Designing a minibinder against Proteus mirabilis 3-dehydroquinate dehydratase

Target sequence: MSENFHILLLNGPNLNLLGTREPETYGHLTLNDIVQSLSADAQALNVKLTHFQSNAEHELINKIHAARGNVDYILINPAAFTHTSVALRDALLGVNIPFIEIHLSNVYSREPFRHHSYLSDIATGVICGLGAEGYRFALQAAVNRLS

Starting binder: SLEALLAAMREPERDYDADSEDARKFLRMILENPNGRLIGVILMKDEDDGKTVMTIIVRDDDGNIKAYRIRER

Here is the predicted structure of the unmutated complex.
């Protein structure tokens, strides 16, 4: 059965530099490469995928607000806002859309997912360290939960 | 690849109870020795009971992707 669900991909600050900045840490794929791969996956899964990247916190917040009543699942790589943004957390809580938190790099920390993210306790899941495949897994997981 | 990841998760090498001594020892070992073998962590809330399932993704010495699952309870 085909469901025309809408999934929104959000990418936080500096992710527009993927593929050119610190490739040993973040890999060689650009954000556009990742989005193109996800768009192909979404088409194969019969879901609508839209995406947005911003370095500005308020633009991400406004995008989340606009998603209310329109978007069924959010995939978000909050980048640095992971560790700083109560405002982003509150926006996600306010629209009450389920979301999966994504990080490209291997997160190495004494507390793997606690106190390093303002989002992880309210997310459906957190995926880190899998690079571009983490985005693809998150999309599949969101679609599976909507089906 | 995504297919290899999904296959490894379908047949994990170990499936631990999060409260077990074995799970704590495994997590300590992996987190204290992150060199090249730990490639990712997936945390997902179970759809039925809301409990967290953690999947630790590693690359073994042969280059194969392996998954280790840790379940709350």
């Amino acid at each position: 059965m085909s469901e025309n669900f809408h999934i929104l991909l959000l990418n936080g600050p500096n992710l527009n530099l993927l593929g050119t900045r610190e490739p040993e840490t973040y890999g060689h794929l650009t954000l556009n490469d990742i989005v193109q791969s996800l768009s192909a996956d979404a088409q194969a899964l019969n879901v609508k995928l839209t995406h947005f990247q911003s370095n500005a916190e308020h633009e991400l917040i406004n995008k989340i607000h606009a998603a209310r009543g329109n978007v069924d699942y959010i995939l978000i790589n909050p980048a640095a806002f992971t560790h700083t943004s109560v405002a982003l957390r509150d926006a996600l809580l306010g629209v009450n859309i389920p979301f999966i938190e994504i990080h490209l790099s291997n997160v190495y920390s004494r507390e793997p997912f606690r106190h390093h993210s303002y989002l992880s306790d309210i997310a459906t899941g957190v995926i880190c360290g899998l690079g571009a495949e983490g985005y693809r897994f998150a999309l599949q997981a969101a679609v599976n939960r909507l089906s | 690849s995504l297919e290899a990841l999904l296959a490894a998760m379908r047949e994990p090498e170990r499936d631990y109870d999060a409260d077990s001594e074995d799970a704590r020892k495994f997590l300590r070992m992996i987190l204290e020795n992150p060199n090249g073998r730990l490639i990712g962590v997936i945390l997902m809330k179970d759809e039925d009971d809301g409990k967290t399932v953690m999947t630790i993704i590693v690359r073994d010495d042969d280059g194969n992707i392996k998954a280790y699952r840790i379940r709350e309870r």

All structures and binding effects here are computed, not measured, and may be mistaken.

1. D46L would impair recognition of the target. True? Result: True, predicted recognition is impaired. Binder Asp46, on strand 2, only grazes target Arg145, yet the leucine mutant cannot be placed reliably on the target. A negative charge near that arginine may help. The starting binder remains the working design.

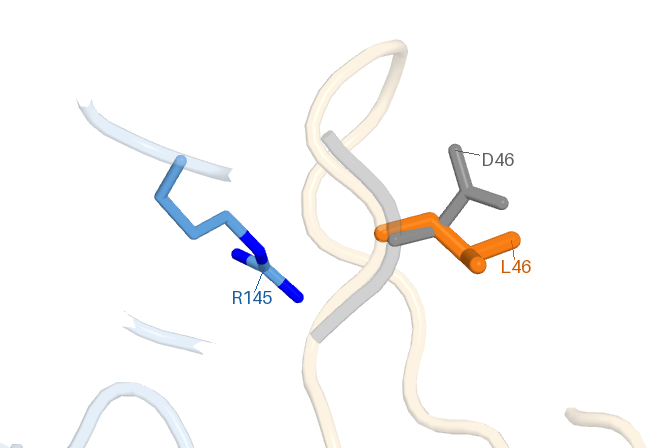
D46L beside target Arg145, with the old side chain gray, the new one orange and the target blue. Here and below, any dashes link polar atoms that lie close in one sampled model; only those that persist from model to model count as bonds in the text.

2. Suppose you are deciding whether to order M44Q. Does it bind better or worse than the working design? Result: Far worse; predicted binding drops sharply. Binder Met44, on strand 2, rests against target Ile100, Gly125 and Arg145, while glutamine yields no convincing complex. Its amide is probably too polar for this site, so methionine stays.

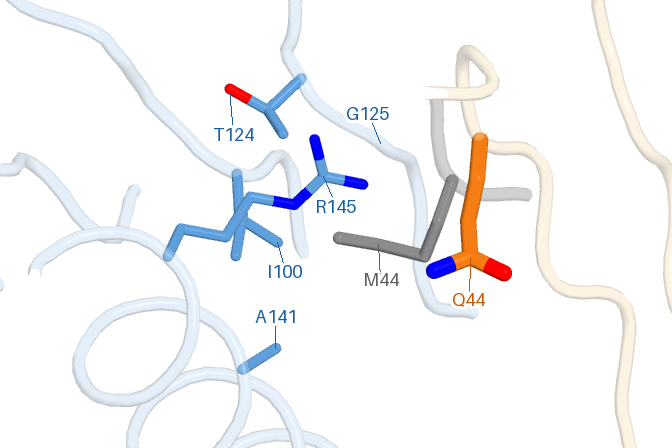
M44Q among target Ile100, Gly125 and Arg145.

3. Is L2V+M9D+R37P+L43K enhancing, neutral or detrimental for affinity? Result: Enhancing, by prediction. On binder helix 1, Val2 keeps its contacts with target Glu133 and Arg136 but loses Phe137, which Asp9 touches as methionine did. Binder loop residue 37 has no lasting contact either way. On strand 2, Lys43 keeps the backbone hydrogen bond to target Val126 but gives up leucine's packing against Phe113 and Val126. These contacts do not explain the gain, and all four mutations enter the working design together.

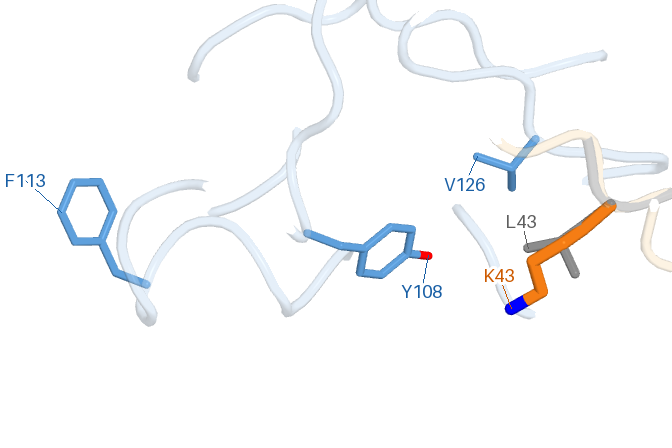
L43K near target Tyr108, Phe113 and Val126.

4. Does the L31F mutant still hold onto the target as well as before? Result: Yes, and it is predicted to hold even better. Binder Leu31, on helix 2, makes no lasting contact, whereas phenylalanine reaches target Tyr108. The meeting of two aromatic rings plausibly buries more surface. L31F is kept.

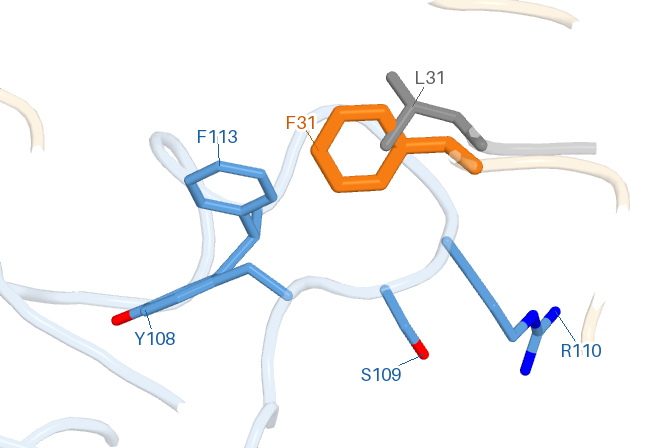
L31F near target Tyr108 and Phe113.

5. V58A would impair recognition. True? Result: True, modelled recognition suffers. Neither residue at this strand 3 position engages the target, but binder Asp9 loses contact with target Phe137. Valine may support the binder's own fold, and it stays.

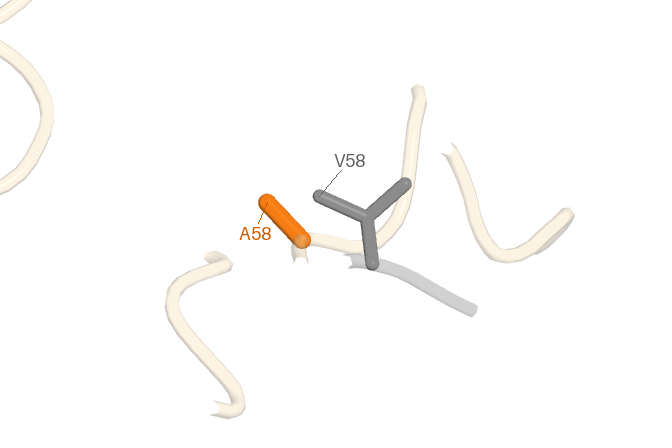
V58A, with no target residue close enough to draw.

6. Would F31Y+K43R+K45E+E47G bind better or worse than the working design? Result: Much worse, by prediction. Binder Tyr31 still meets target Tyr108, and Arg43 adds a hydrogen bond to the backbone of target Ser120. However, Glu45 on strand 2 loses lysine's bonds to the backbone of target Asp121 and Ala123, and loop residue Gly47 lets go of target Arg145. Glutamate cannot donate hydrogen bonds to backbone carbonyls, a likely cost, though it is not tested alone. None of these mutations is kept.

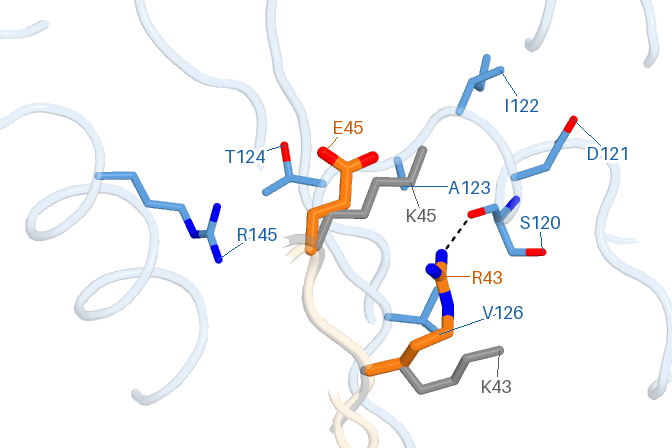
K45E and K43R near target Ser120, Asp121, Ala123 and Thr124.

7. How would you classify M44L: enhancing, neutral or detrimental? Result: Strongly detrimental to computed affinity. Leucine keeps methionine's contacts with target Ile100 and Gly125 but misses Arg145, and binder Lys45 loses its bonds to target Asp121 and Ala123. New packing of binder Val2 against target Glu133 and binder Val41 against target Tyr108 does not compensate. The site seems to need methionine's reach and flexibility as well as its nonpolar character, so Met44 stays.

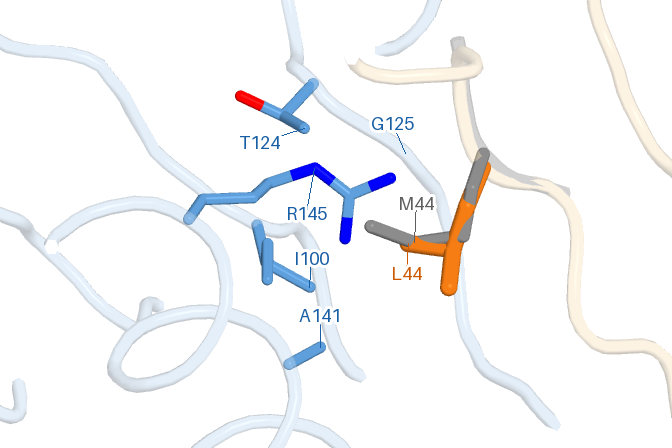
M44L among target Ile100, Gly125 and Arg145.

8. Does V2R+E13R+F31L+K43L hold on as well as the working design? Result: No, its predicted hold is far weaker, and it is discarded. No reliable complex emerges, so the new contacts are unknown. The mutant removes the binder ring that meets target Tyr108 and replaces binder Val2, beside target Arg136, with another positive charge. Either could hurt, but neither can be separated from the changes at binder position 43 and at loop position 13, previously out of contact.

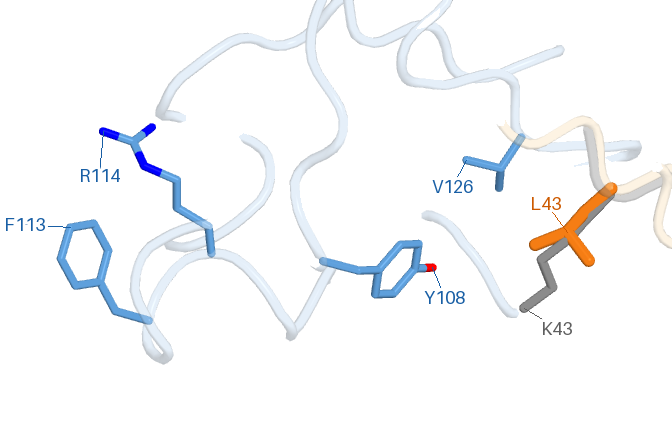
K43L near target Phe113, Arg114 and Val126.

9. V2L+I39G+G40I+I57L would impair recognition. True? Result: True, predicted recognition is severely impaired, with no dependable binding arrangement. In the working design, strand 2 residues Ile39 and Gly40 skim target Cys128, Gly129 and Leu130, and Ile57 on strand 3 leans on that leucine. Replacing Gly40 with a branched residue might crowd the target, although the cause is not isolated. The mutant is dropped.

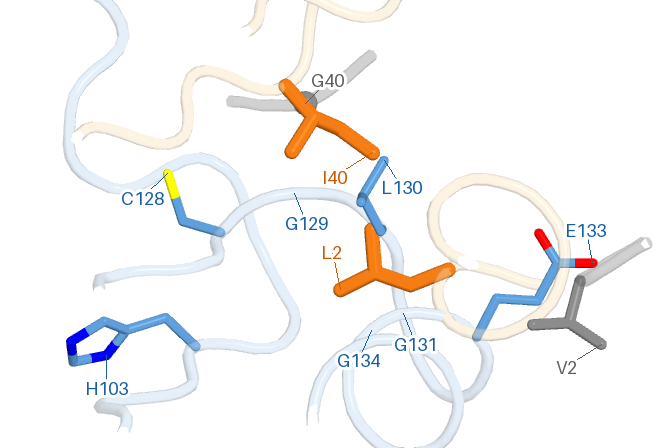
V2L and G40I, laid onto the working design's pose, near target Cys128, Gly129, Leu130 and Glu133.

10. If you order V2R+E3R+D9L+K43L, should you expect better or worse binding? Result: Worse; expected binding drops. Binder Arg2 forms a salt bridge with target Glu133 but sits near the like charge of Arg136, which binder residue 3 no longer brushes. Binder Leu9 still touches target Phe137, while binder Ile42 loses it. Binder Leu43, Val41 and Leu38 gain contacts with target Val126, Tyr108 and Asn106, respectively. Repulsion and lost packing may outweigh these additions, and the working design stands.

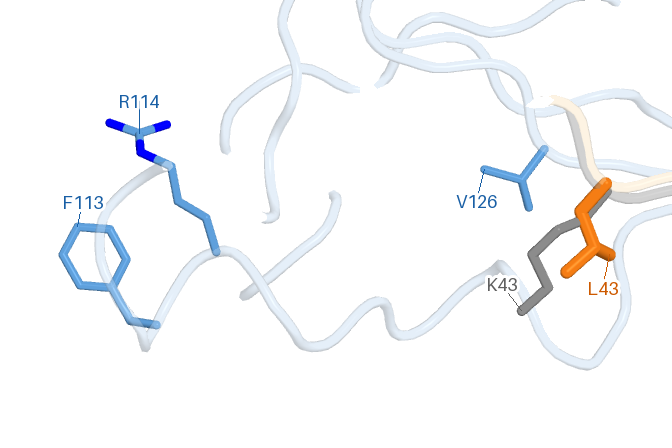
K43L beside target Phe113, Arg114 and Val126.

11. Is D15E enhancing, neutral or detrimental? Result: Enhancing for modelled affinity. Neither acidic side chain at this strand 1 position has a lasting target contact, though binder Leu6 now meets target Gln140. The effect is presumably indirect, and its cause is unclear. D15E is carried forward.

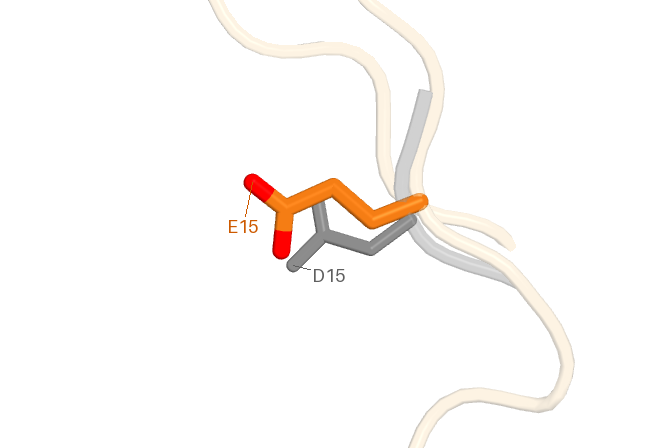
D15E, with no target residue near enough to show.

12. Does the I42Y mutant hold onto the target as well as before? Result: No, it is predicted to hold far less well. Binder Ile42, on strand 2, nestles among target Ile127, Leu130 and Phe137. With tyrosine, no trustworthy complex appears, suggesting that its bulk or hydroxyl fits this nonpolar patch poorly. Isoleucine stays.

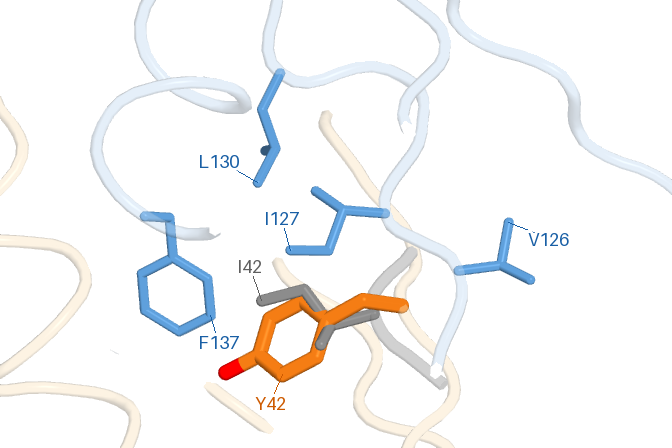
I42Y among target Ile127, Leu130 and Phe137.

13. V2L would impair recognition. True? Result: Not true; predicted recognition improves. Binder Leu2 keeps the contacts with target Glu133 and Arg136 and regains Phe137, although binder Leu6 leaves target Gln140. The longer side chain probably covers the aromatic ring better. This reversal is kept, and it suggests that mutant 3 improved despite L2V.

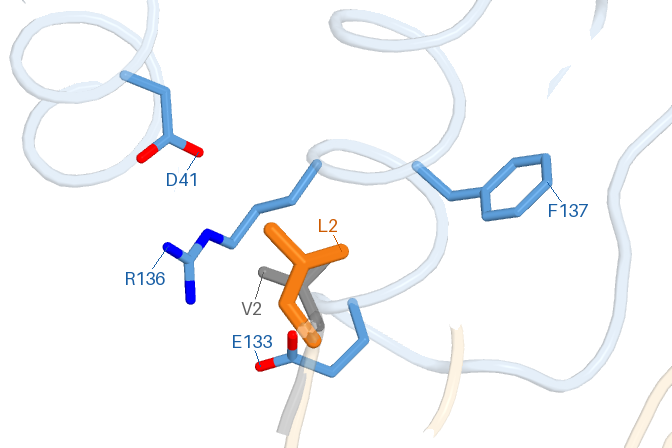
V2L near target Glu133, Arg136 and Phe137.

14. Would P12V bind better or worse than the working design? Result: Neither; predicted binding is about the same. This binder loop position makes no persistent target contact with either side chain, which may explain its tolerance. Proline stays.

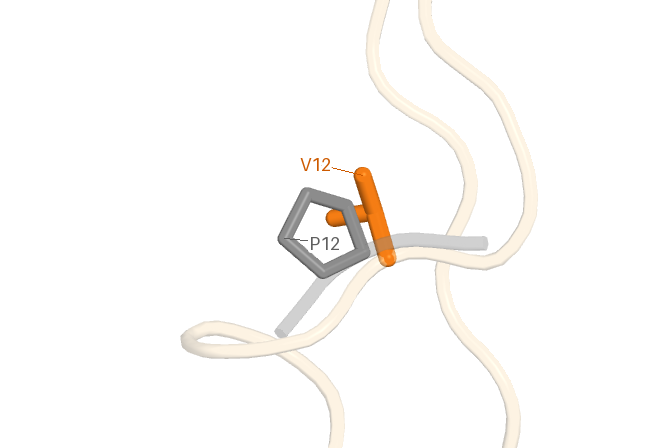
P12V, with no target residue close enough to draw.

15. How would you classify L2Q+I39W+I42M+M44H: enhancing, neutral or detrimental? Result: Strongly detrimental to predicted affinity, leaving no credible complex. The replaced binder residues all supply nonpolar packing, together covering target Ile100, Ile127, Leu130 and Phe137. Added polarity and altered shapes could both disrupt it, so no single mutation takes the blame. None is adopted.

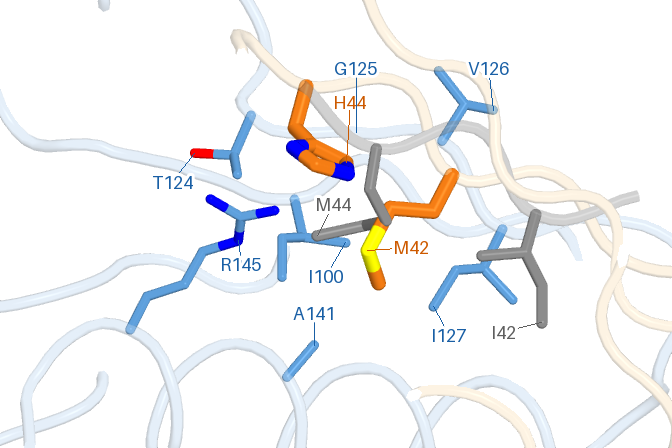
I42M and M44H near target Ile100, Gly125, Ile127 and Arg145.

16. Does I39W alone hold on as well as the working design? Result: Yes, about as well, by prediction. Binder Trp39 retains isoleucine's contact with target Leu130 and adds Glu133, while binder Leu6 regains target Gln140. The extra contacts bring no clear benefit, so Ile39 stays. Tryptophan by itself is unlikely to explain the previous mutant's decline.

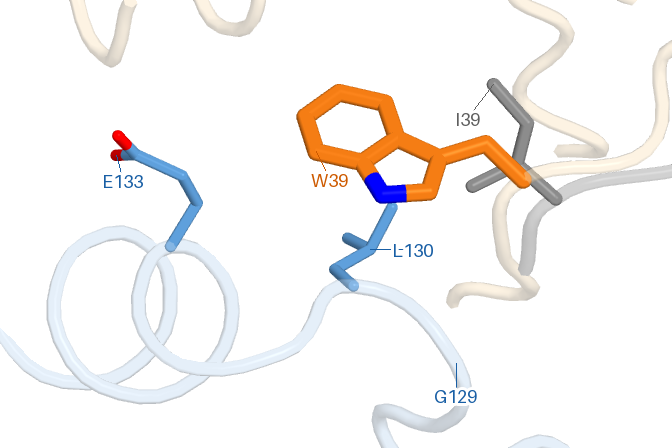
I39W beside target Gly129, Leu130 and Glu133.

17. M44D would impair recognition. True? Result: True, computed recognition is greatly impaired, and the mutant's placement is uncertain. Aspartate might seem a partner for target Arg145, but it is probably too short and polar to replace methionine's packing there and against target Ile100 and Gly125. Binder Met44 stays.

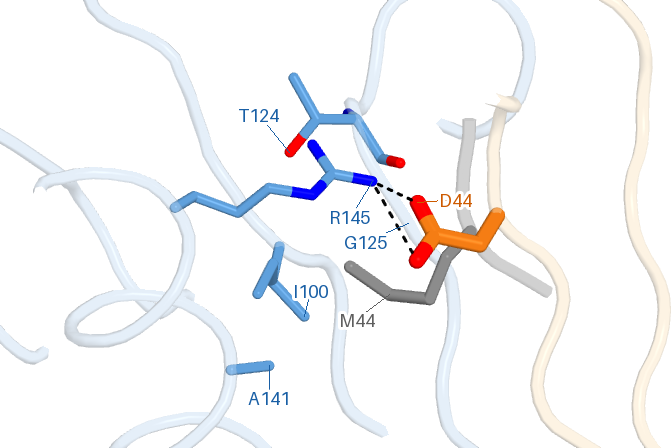
M44D among target Ile100, Gly125 and Arg145.

The best design overall is: SLEALLAADREPEREYDADSEDARKFLRMIFENPNGPLIGVIKMKDEDDGKTVMTIIVRDDDGNIKAYRIRER

It carries M9D+D15E+L31F+R37P+L43K, has a confidently modelled interface, and is predicted to bind far better than the starting binder.

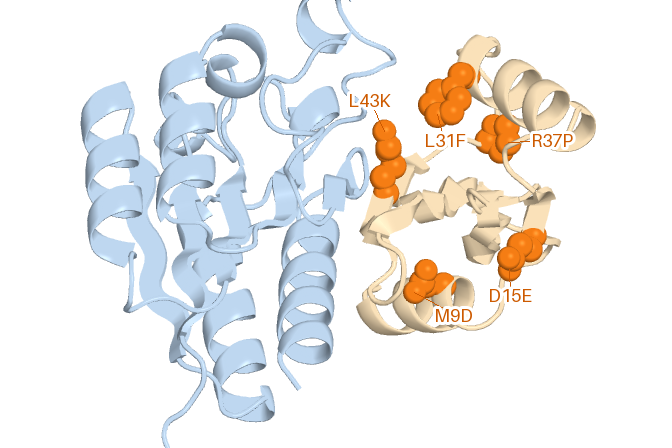
The final complex, with the target pale blue, the binder pale orange and side chains that differ from the start as orange spheres.

For this target, the predictions favor a binder strand whose residues 41, 43 and 45 pair backbone to backbone with target Cys128, Val126 and Thr124. Along it, they favor isoleucine at 42 for the nonpolar patch of target Ile127, Leu130 and Phe137, and flexible methionine at 44 between target Ile100 and Arg145. Lysine at 45 appears useful for bonding to the target backbone, though it is never changed alone. Beyond the strand, they favor binder Leu2 joining Leu5 and Leu6 around target Phe137, and phenylalanine at 31 against target Tyr108. Binder Glu15 and Val58 are preferred even without direct contact.

The changes to avoid, by prediction, are glutamine, leucine or aspartate at binder position 44, tyrosine at 42, leucine at 46 and alanine at 58. Arginine at 2, bulk at 40 and a negative charge at 45 are also suspect, but only on the evidence of combined mutations.